# Fitting a minibinder to an ArsR-type protein

The surface this binder covers is built mostly from helices, with a stretch of loop near the target's C-terminus. It mixes leucines, isoleucines and other nonpolar side chains with polar and charged groups. The target is an HTH arsR-type domain-containing protein from Pseudomonadota, and its partner is a 67-residue minibinder with three helices.

Target sequence: MSTANVDQALLKQLQALSNANRLQIMAWILQPREHFEAQIDGDLVDDGVCVGRIVDKIGLSQPTVTAHMKVLADAGLVTSKKIKNWVFYKPVRAELQRFRALINTLPIDQADAN

Starting binder: MARRRRGRASELQRRLLEEFLADYPRYPPDIRRFLEFILEGEELERLAERAARRRARRAARRRRRRR

Computed backbone of the complex, before any changes:
Amino acid sequence: MSTANVDQALLKQLQALSNANRLQIMAWILQPREHFEAQIDGDLVDDGVCVGRIVDKIGLSQPTVTAHMKVLADAGLVTSKKIKNWVFYKPVRAELQRFRALINTLPIDQADAN
Amino acid sequence: MARRRRGRASELQRRLLEEFLADYPRYPPDIRRFLEFILEGEELERLAERAARRRARRAARRRRRRR
Repeated sequence: MSTANVDQALLKQLQALSNANRLQIMAWILQPREHFEAQIDGDLVDDGVCVGRIVDKIGLSQPTVTAHMKVLADAGLVTSKKIKNWVFYKPVRAELQRFRALINTLPIDQADAN
Repeated sequence: MARRRRGRASELQRRLLEEFLADYPRYPPDIRRFLEFILEGEELERLAERAARRRARRAARRRRRRR
């Protein structure tokens, strides 16, 4: 289950990121101070971005955003935290670094020449 | 340290990455910055062009096989 589990984890993450909305959400929450104003409850970096702000910014329904966040969370790319009555999401930076390392080991530098 | 695994999973991973990158030039700047964080160097445009070209070749082959 070792090597196959790593390959399956990478496939799950690639599938999770193969959606324009989920890519956009990840791009925002990775640099949250560039994309969101300071929050009254919860620090943007330390606690994450409130789901309501993600809903407002992306312009999708809250159930749709919640479904996208579940896909990202199931892939290990985000975690959630509840502060008072609000849910906050932040990226799992260690997992993103592992994902980056795995991507850079793929043999994509070999030209499909001609 | 050598790459010992290249079976079906590695090929699927490469195909997903290529599909992921095929639309790179059309993504907004913040998405492109995220992708640059994920994939180091100046290879993104080259890899995206290769991925788009491979996708176009597959589509052309499917059209011919329908005959």

All structures and outcomes here are computed by a prediction model, and real binding may differ. Each candidate adds binder mutations to the running best, initially the starting design, and is compared with it.

## The second helix and its flanking loops

Is there any binding benefit from R5Q, R33M and L39Y together? None; they are a predicted liability. Binder Arg5 has no stable contact, but Arg33 forms a salt bridge with target Glu34, and Leu39, in a loop, rests on target Ile103. Methionine removes the charge and tyrosine adds bulk. Either might matter, but the model cannot place this candidate reliably.

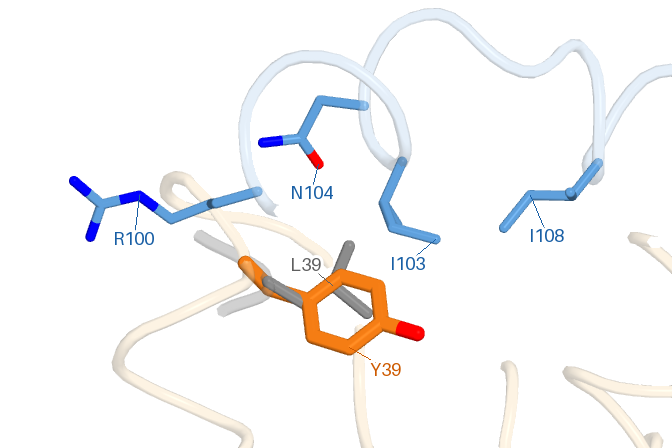
L39Y, with the old side chain in gray, the new one in orange, and target Arg100, Ile103, Asn104 and Ile108 in blue. Each close-up shows one of several predicted models, with close polar atoms joined by dashes; only those that persist from model to model count as bonds in the text.

Do R5M, I31T and L47Q reduce the binder's affinity? Yes, predicted affinity falls. Binder Ile31 lies against target Leu23 and Gln24, while Leu47, in the third helix, covers target Ile108. Making both polar plausibly weakens that packing, though the new arrangement is uncertain.

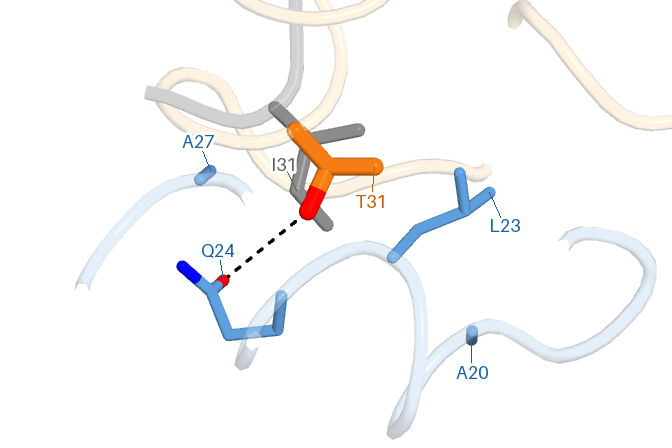
I31T beside target Ala20, Leu23, Gln24 and Ala27.

Does a candidate with Y27L and L35N gain or lose affinity? It is predicted to lose a great deal. Binder Tyr27 leans on target Leu23 from a loop, and the second helix's Leu35 grazes the same residue. A smaller leucine and a polar asparagine may cover it poorly, but there is no dependable pose to check.

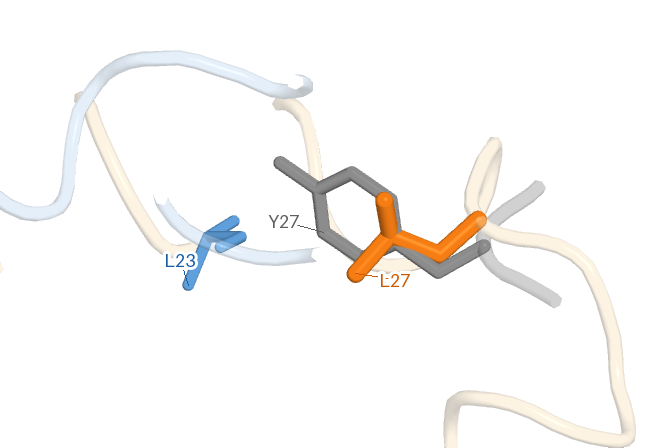
Y27L near target Leu23, with the candidate laid onto the earlier design's pose.

Does binding benefit from F37M with L47P? No, the pair is expected to hurt, and its placement is unclear. Methionine removes the ring that meets target Leu30 and Leu96. Proline, lacking a backbone amide hydrogen, may disturb the third helix where it meets target Ile108. The starting design remains the running best.

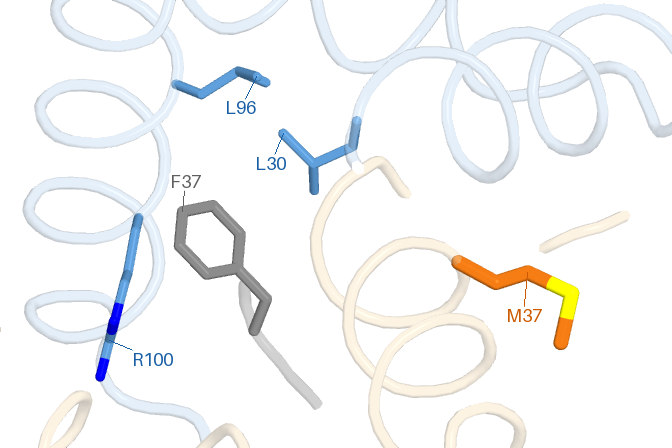
F37M among target Leu30, Leu96 and Arg100, overlaid on the earlier pose.

## Around target Leu17 and Leu23

Do S10T and F20I, both in the first helix, reduce affinity? No, predicted affinity rises greatly, and this candidate becomes the running best. Binder Thr10, with its extra methyl group, reaches target Pro107, whereas serine has no lasting partner. Binder Ile20 keeps the contact with target Leu17 but trades Leu23 for Ser18. Binder Phe34 now reaches target Leu17 too, although the second helix gives up some other contacts. The smaller isoleucine may let the helices settle better, but neither mutation is tested alone.

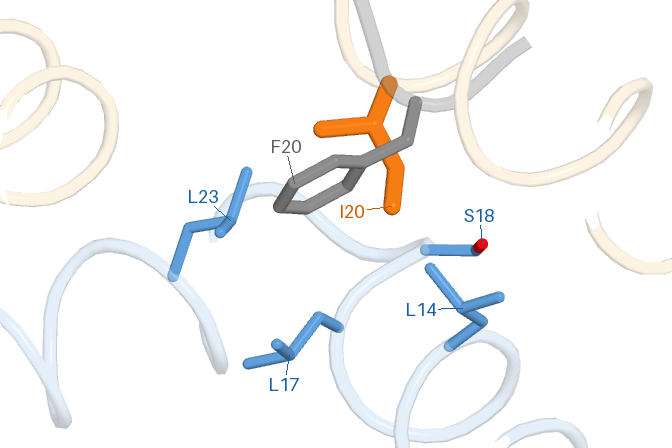
F20I with target Leu14, Leu17, Ser18 and Leu23.

Is affinity gained or lost with I31F and L39T? The model predicts a large loss and finds no convincing pose. Phenylalanine may be too bulky against target Leu23 and Gln24, while threonine offers target Ile103 less nonpolar surface than leucine does.

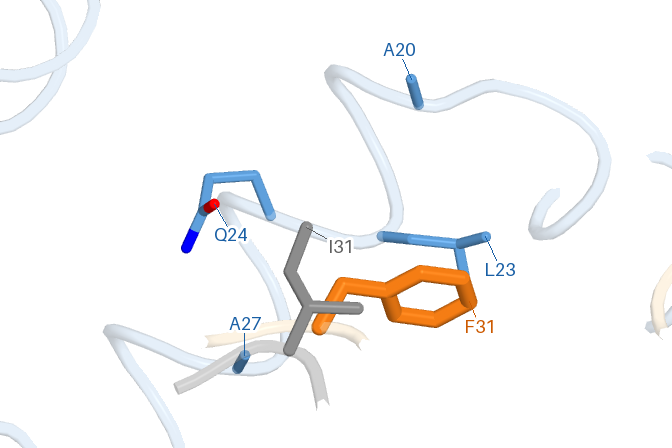
I31F beside target Ala20, Leu23, Gln24 and Ala27.

Is there any benefit from Y27R, D30T and E40F? None; they are a severe predicted liability. Arginine brings charge to the position beside target Leu23, and threonine removes the carboxylate that hydrogen-bonds to target Gln24 and Trp28. Binder Glu40, which has a backbone hydrogen bond with target Asn104, becomes aromatic. With the new pose unresolved, the cause stays open.

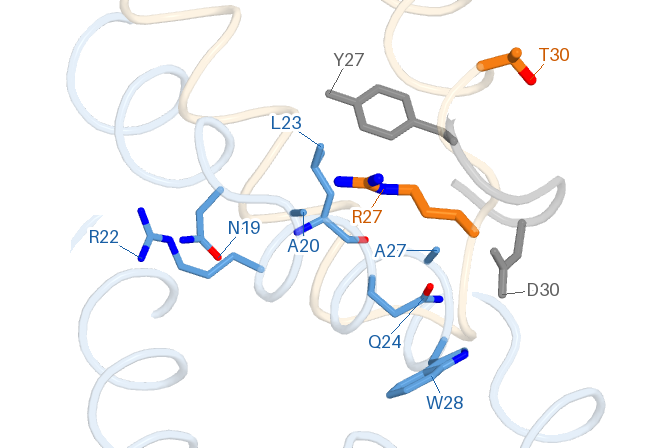
D30T and Y27R, overlaid on the earlier pose, near target Arg22, Leu23, Gln24 and Trp28.

## The target's Arg100 helix and neighboring surfaces

Does E40P reduce affinity? No, computed affinity increases, and the mutation joins the running best. Binder Pro40 only brushes target Asn104, losing the hydrogen bond, while binder Phe34 regains target Leu96. Proline restricts the backbone, so it may hold this loop in a shape that suits the interface.

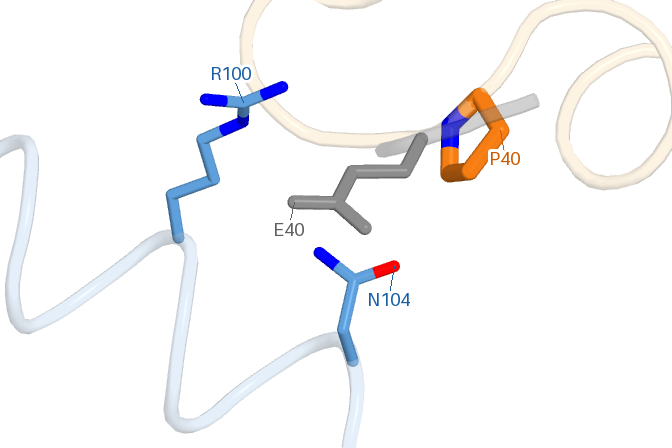
E40P near target Arg100 and Asn104.

Does the F37Y candidate gain or lose affinity? Neither; predicted affinity is about the same, so binder Phe37 stays. Tyrosine adds a hydrogen bond to target Gln97 and reaches Leu30, but stops packing against Arg100. Binder Ile38 also loses its contacts with target Ile103 and Asn104, so gains and losses may cancel.

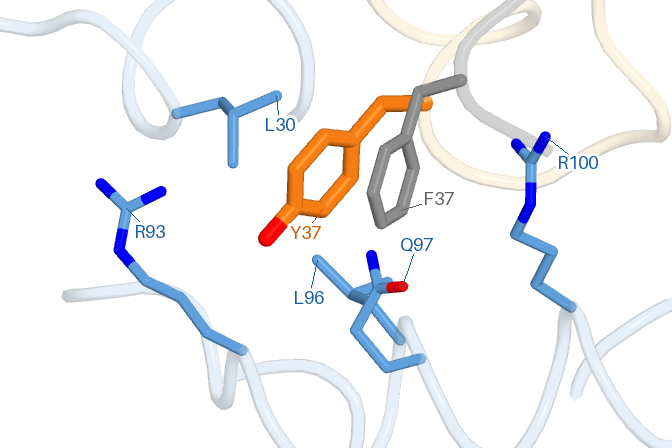
F37Y among target Leu30, Leu96, Gln97 and Arg100.

Do L12F and I20E bring any binding benefit? No, they carry a heavy predicted cost and leave the pose uncertain. Binder Leu12 sits on target Leu11, and Ile20 on target Leu17 and Ser18. A ring could crowd the first site, and burying a charge at the second would probably be expensive.

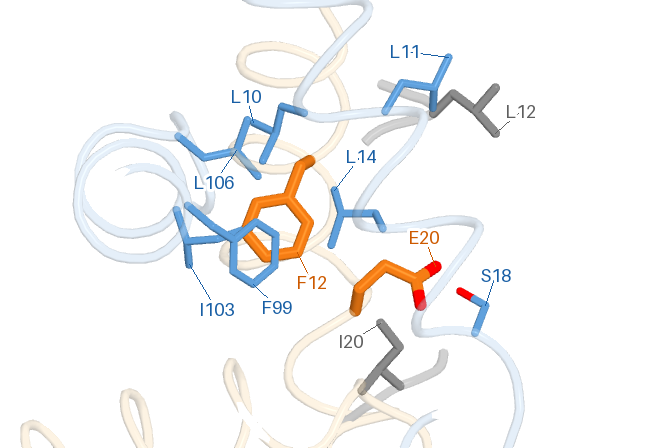
I20E and L12F, overlaid on the earlier pose, with target residues including Leu11, Leu14, Ser18 and Ile103.

Does R33Q reduce affinity? No, modelled affinity holds steady, and the mutation is not kept. In the running best, binder Arg33 only skims target Glu34, and glutamine is similarly loose against target Gln31. The charge therefore seems dispensable here.

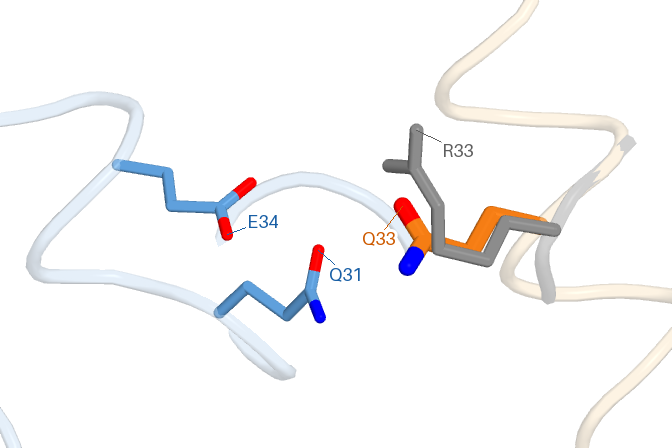
R33Q beside target Gln31 and Glu34.

Does the binder gain or lose affinity with I31E and I38L? It loses heavily in the prediction. Binder Leu38 keeps isoleucine's contacts with target Phe99, Ile103 and Asn104 and adds Arg100. Binder Glu31 still meets target Leu23 and Gln24, even hydrogen-bonding to the latter, but that bond may not repay stripping water from a carboxylate. Elsewhere, binder Arg46 loses its salt bridge with target Asp109.

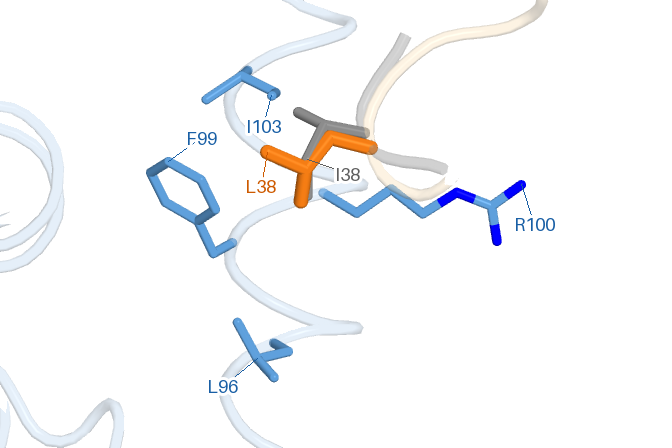
I38L among target Leu96, Phe99, Arg100 and Ile103.

Is there any benefit from E11Y, I38P and R54L? None; predicted binding is far weaker. Binder Pro38 touches target Arg100 but loses Phe99, Ile103 and the hydrogen bond with Asn104, perhaps by distorting the second helix's end. Binder Leu54 cannot keep arginine's salt bridge with target Asp112, which the new Tyr11 hardly reaches.

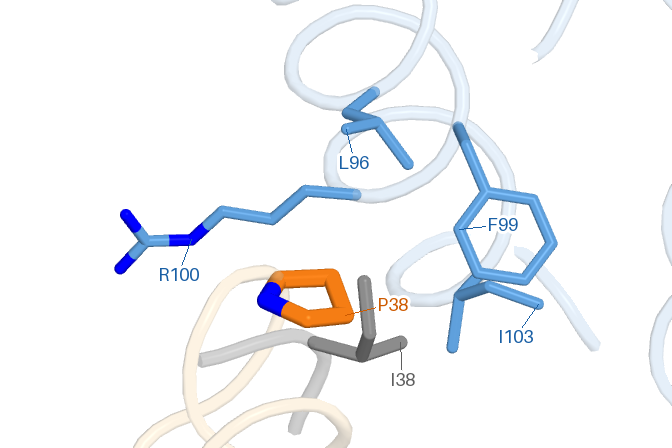
I38P among target Leu96, Phe99, Arg100 and Ile103.

## The first helix and the target's Ile108 loop

Do E11K and L17I reduce affinity? No, expected affinity is about level, and the running best stands. Binder position 11 has no consistent partner with either charge. At position 17, isoleucine meets target Leu14, Ile103 and Ile108 just as leucine does, suggesting that either shape serves.

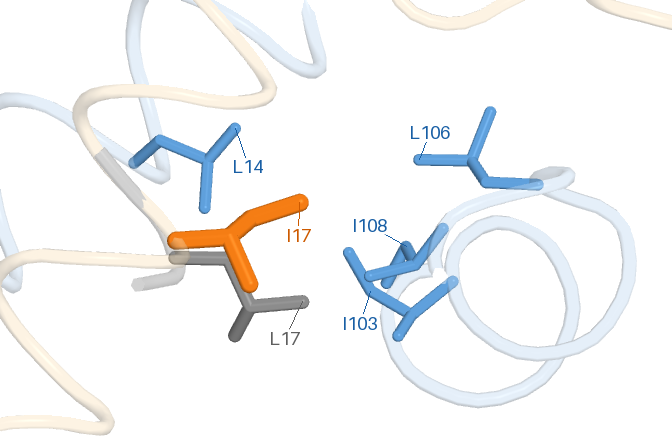
L17I with target Leu14, Ile103, Leu106 and Ile108.

Is affinity gained or lost with R14L, L16V and I31V? The model predicts a gain, and all three enter the running best. Where binder Arg14 meets only target Ile108, leucine spreads across Leu106, Pro107 and Ile108, a nonpolar stretch that plausibly suits it. The smaller valines keep their predecessors' partners: target Leu14 and Gln15 for Val16, and target Leu23 and Gln24 for Val31. Binder Gln13 also gains a hydrogen bond to target Asp7. The credit belongs to the set.

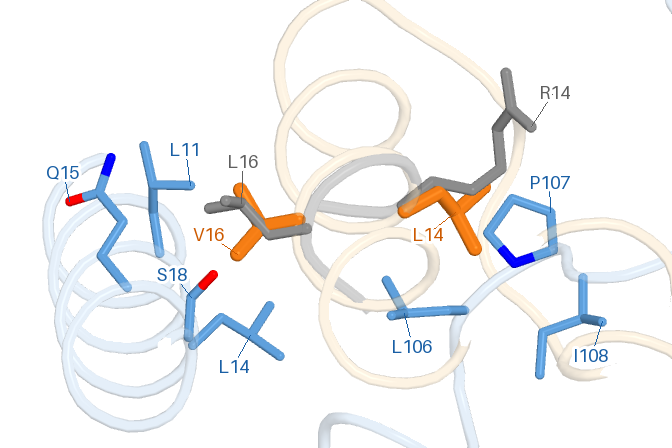
R14L and L16V with target residues including Leu14, Gln15, Leu106, Pro107 and Ile108.

Does binding benefit from Q13A with I38L? The prediction shows neither benefit nor harm, so the pair is not kept. Binder Ala13 retains only target Leu11, losing glutamine's hydrogen bonds to Asp7 and its wider packing. Binder Leu38 again preserves isoleucine's contacts and adds target Arg100. The contacts do not readily explain the level result, but tolerance of I38L here points toward I31E as the trouble in their earlier pairing.

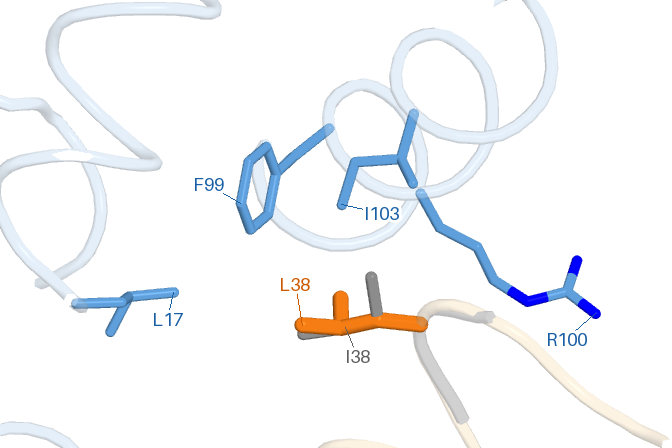
I38L beside target Leu17, Phe99, Arg100 and Ile103.

## The whole interface

The best design overall carries S10T, R14L, L16V, F20I, I31V and E40P. Its interface is confidently modelled, and its predicted binding is far better than the starting design's.

Its sequence: MARRRRGRATELQLRVLEEILADYPRYPPDVRRFLEFILPGEELERLAERAARRRARRAARRRRRRR

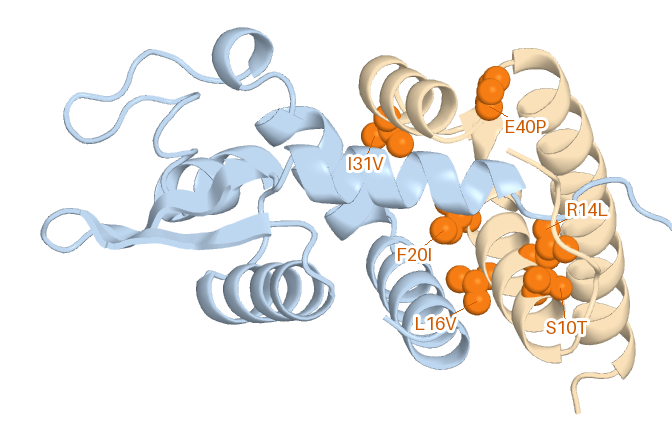
The final complex, with the target in pale blue, the binder in pale orange, and side chains that differ from the start as orange spheres.

The predictions favor modestly sized, mostly nonpolar side chains along the binder's first helix: Thr10 and Leu14 against the target loop around Pro107, Val16 and either leucine or isoleucine at 17 against target Leu14, and Ile20 against target Leu17 and Ser18.

In the second helix, they favor valine or isoleucine at 31 against target Leu23, phenylalanine or tyrosine at 37, and isoleucine or probably leucine at 38 against target Phe99 and Ile103, followed by proline at loop position 40. Binder Tyr27, Asp30 and Leu47 look worth keeping, though they are changed only alongside other mutations. Binder Phe34 packs broadly but is never tested, while Arg33 and perhaps Gln13 appear replaceable.

The predictions disfavor candidates with glutamate at binder position 20, polar, charged or bulky residues at 31, or proline at helical positions 38 and 47, although each of these warnings rests on combined mutations.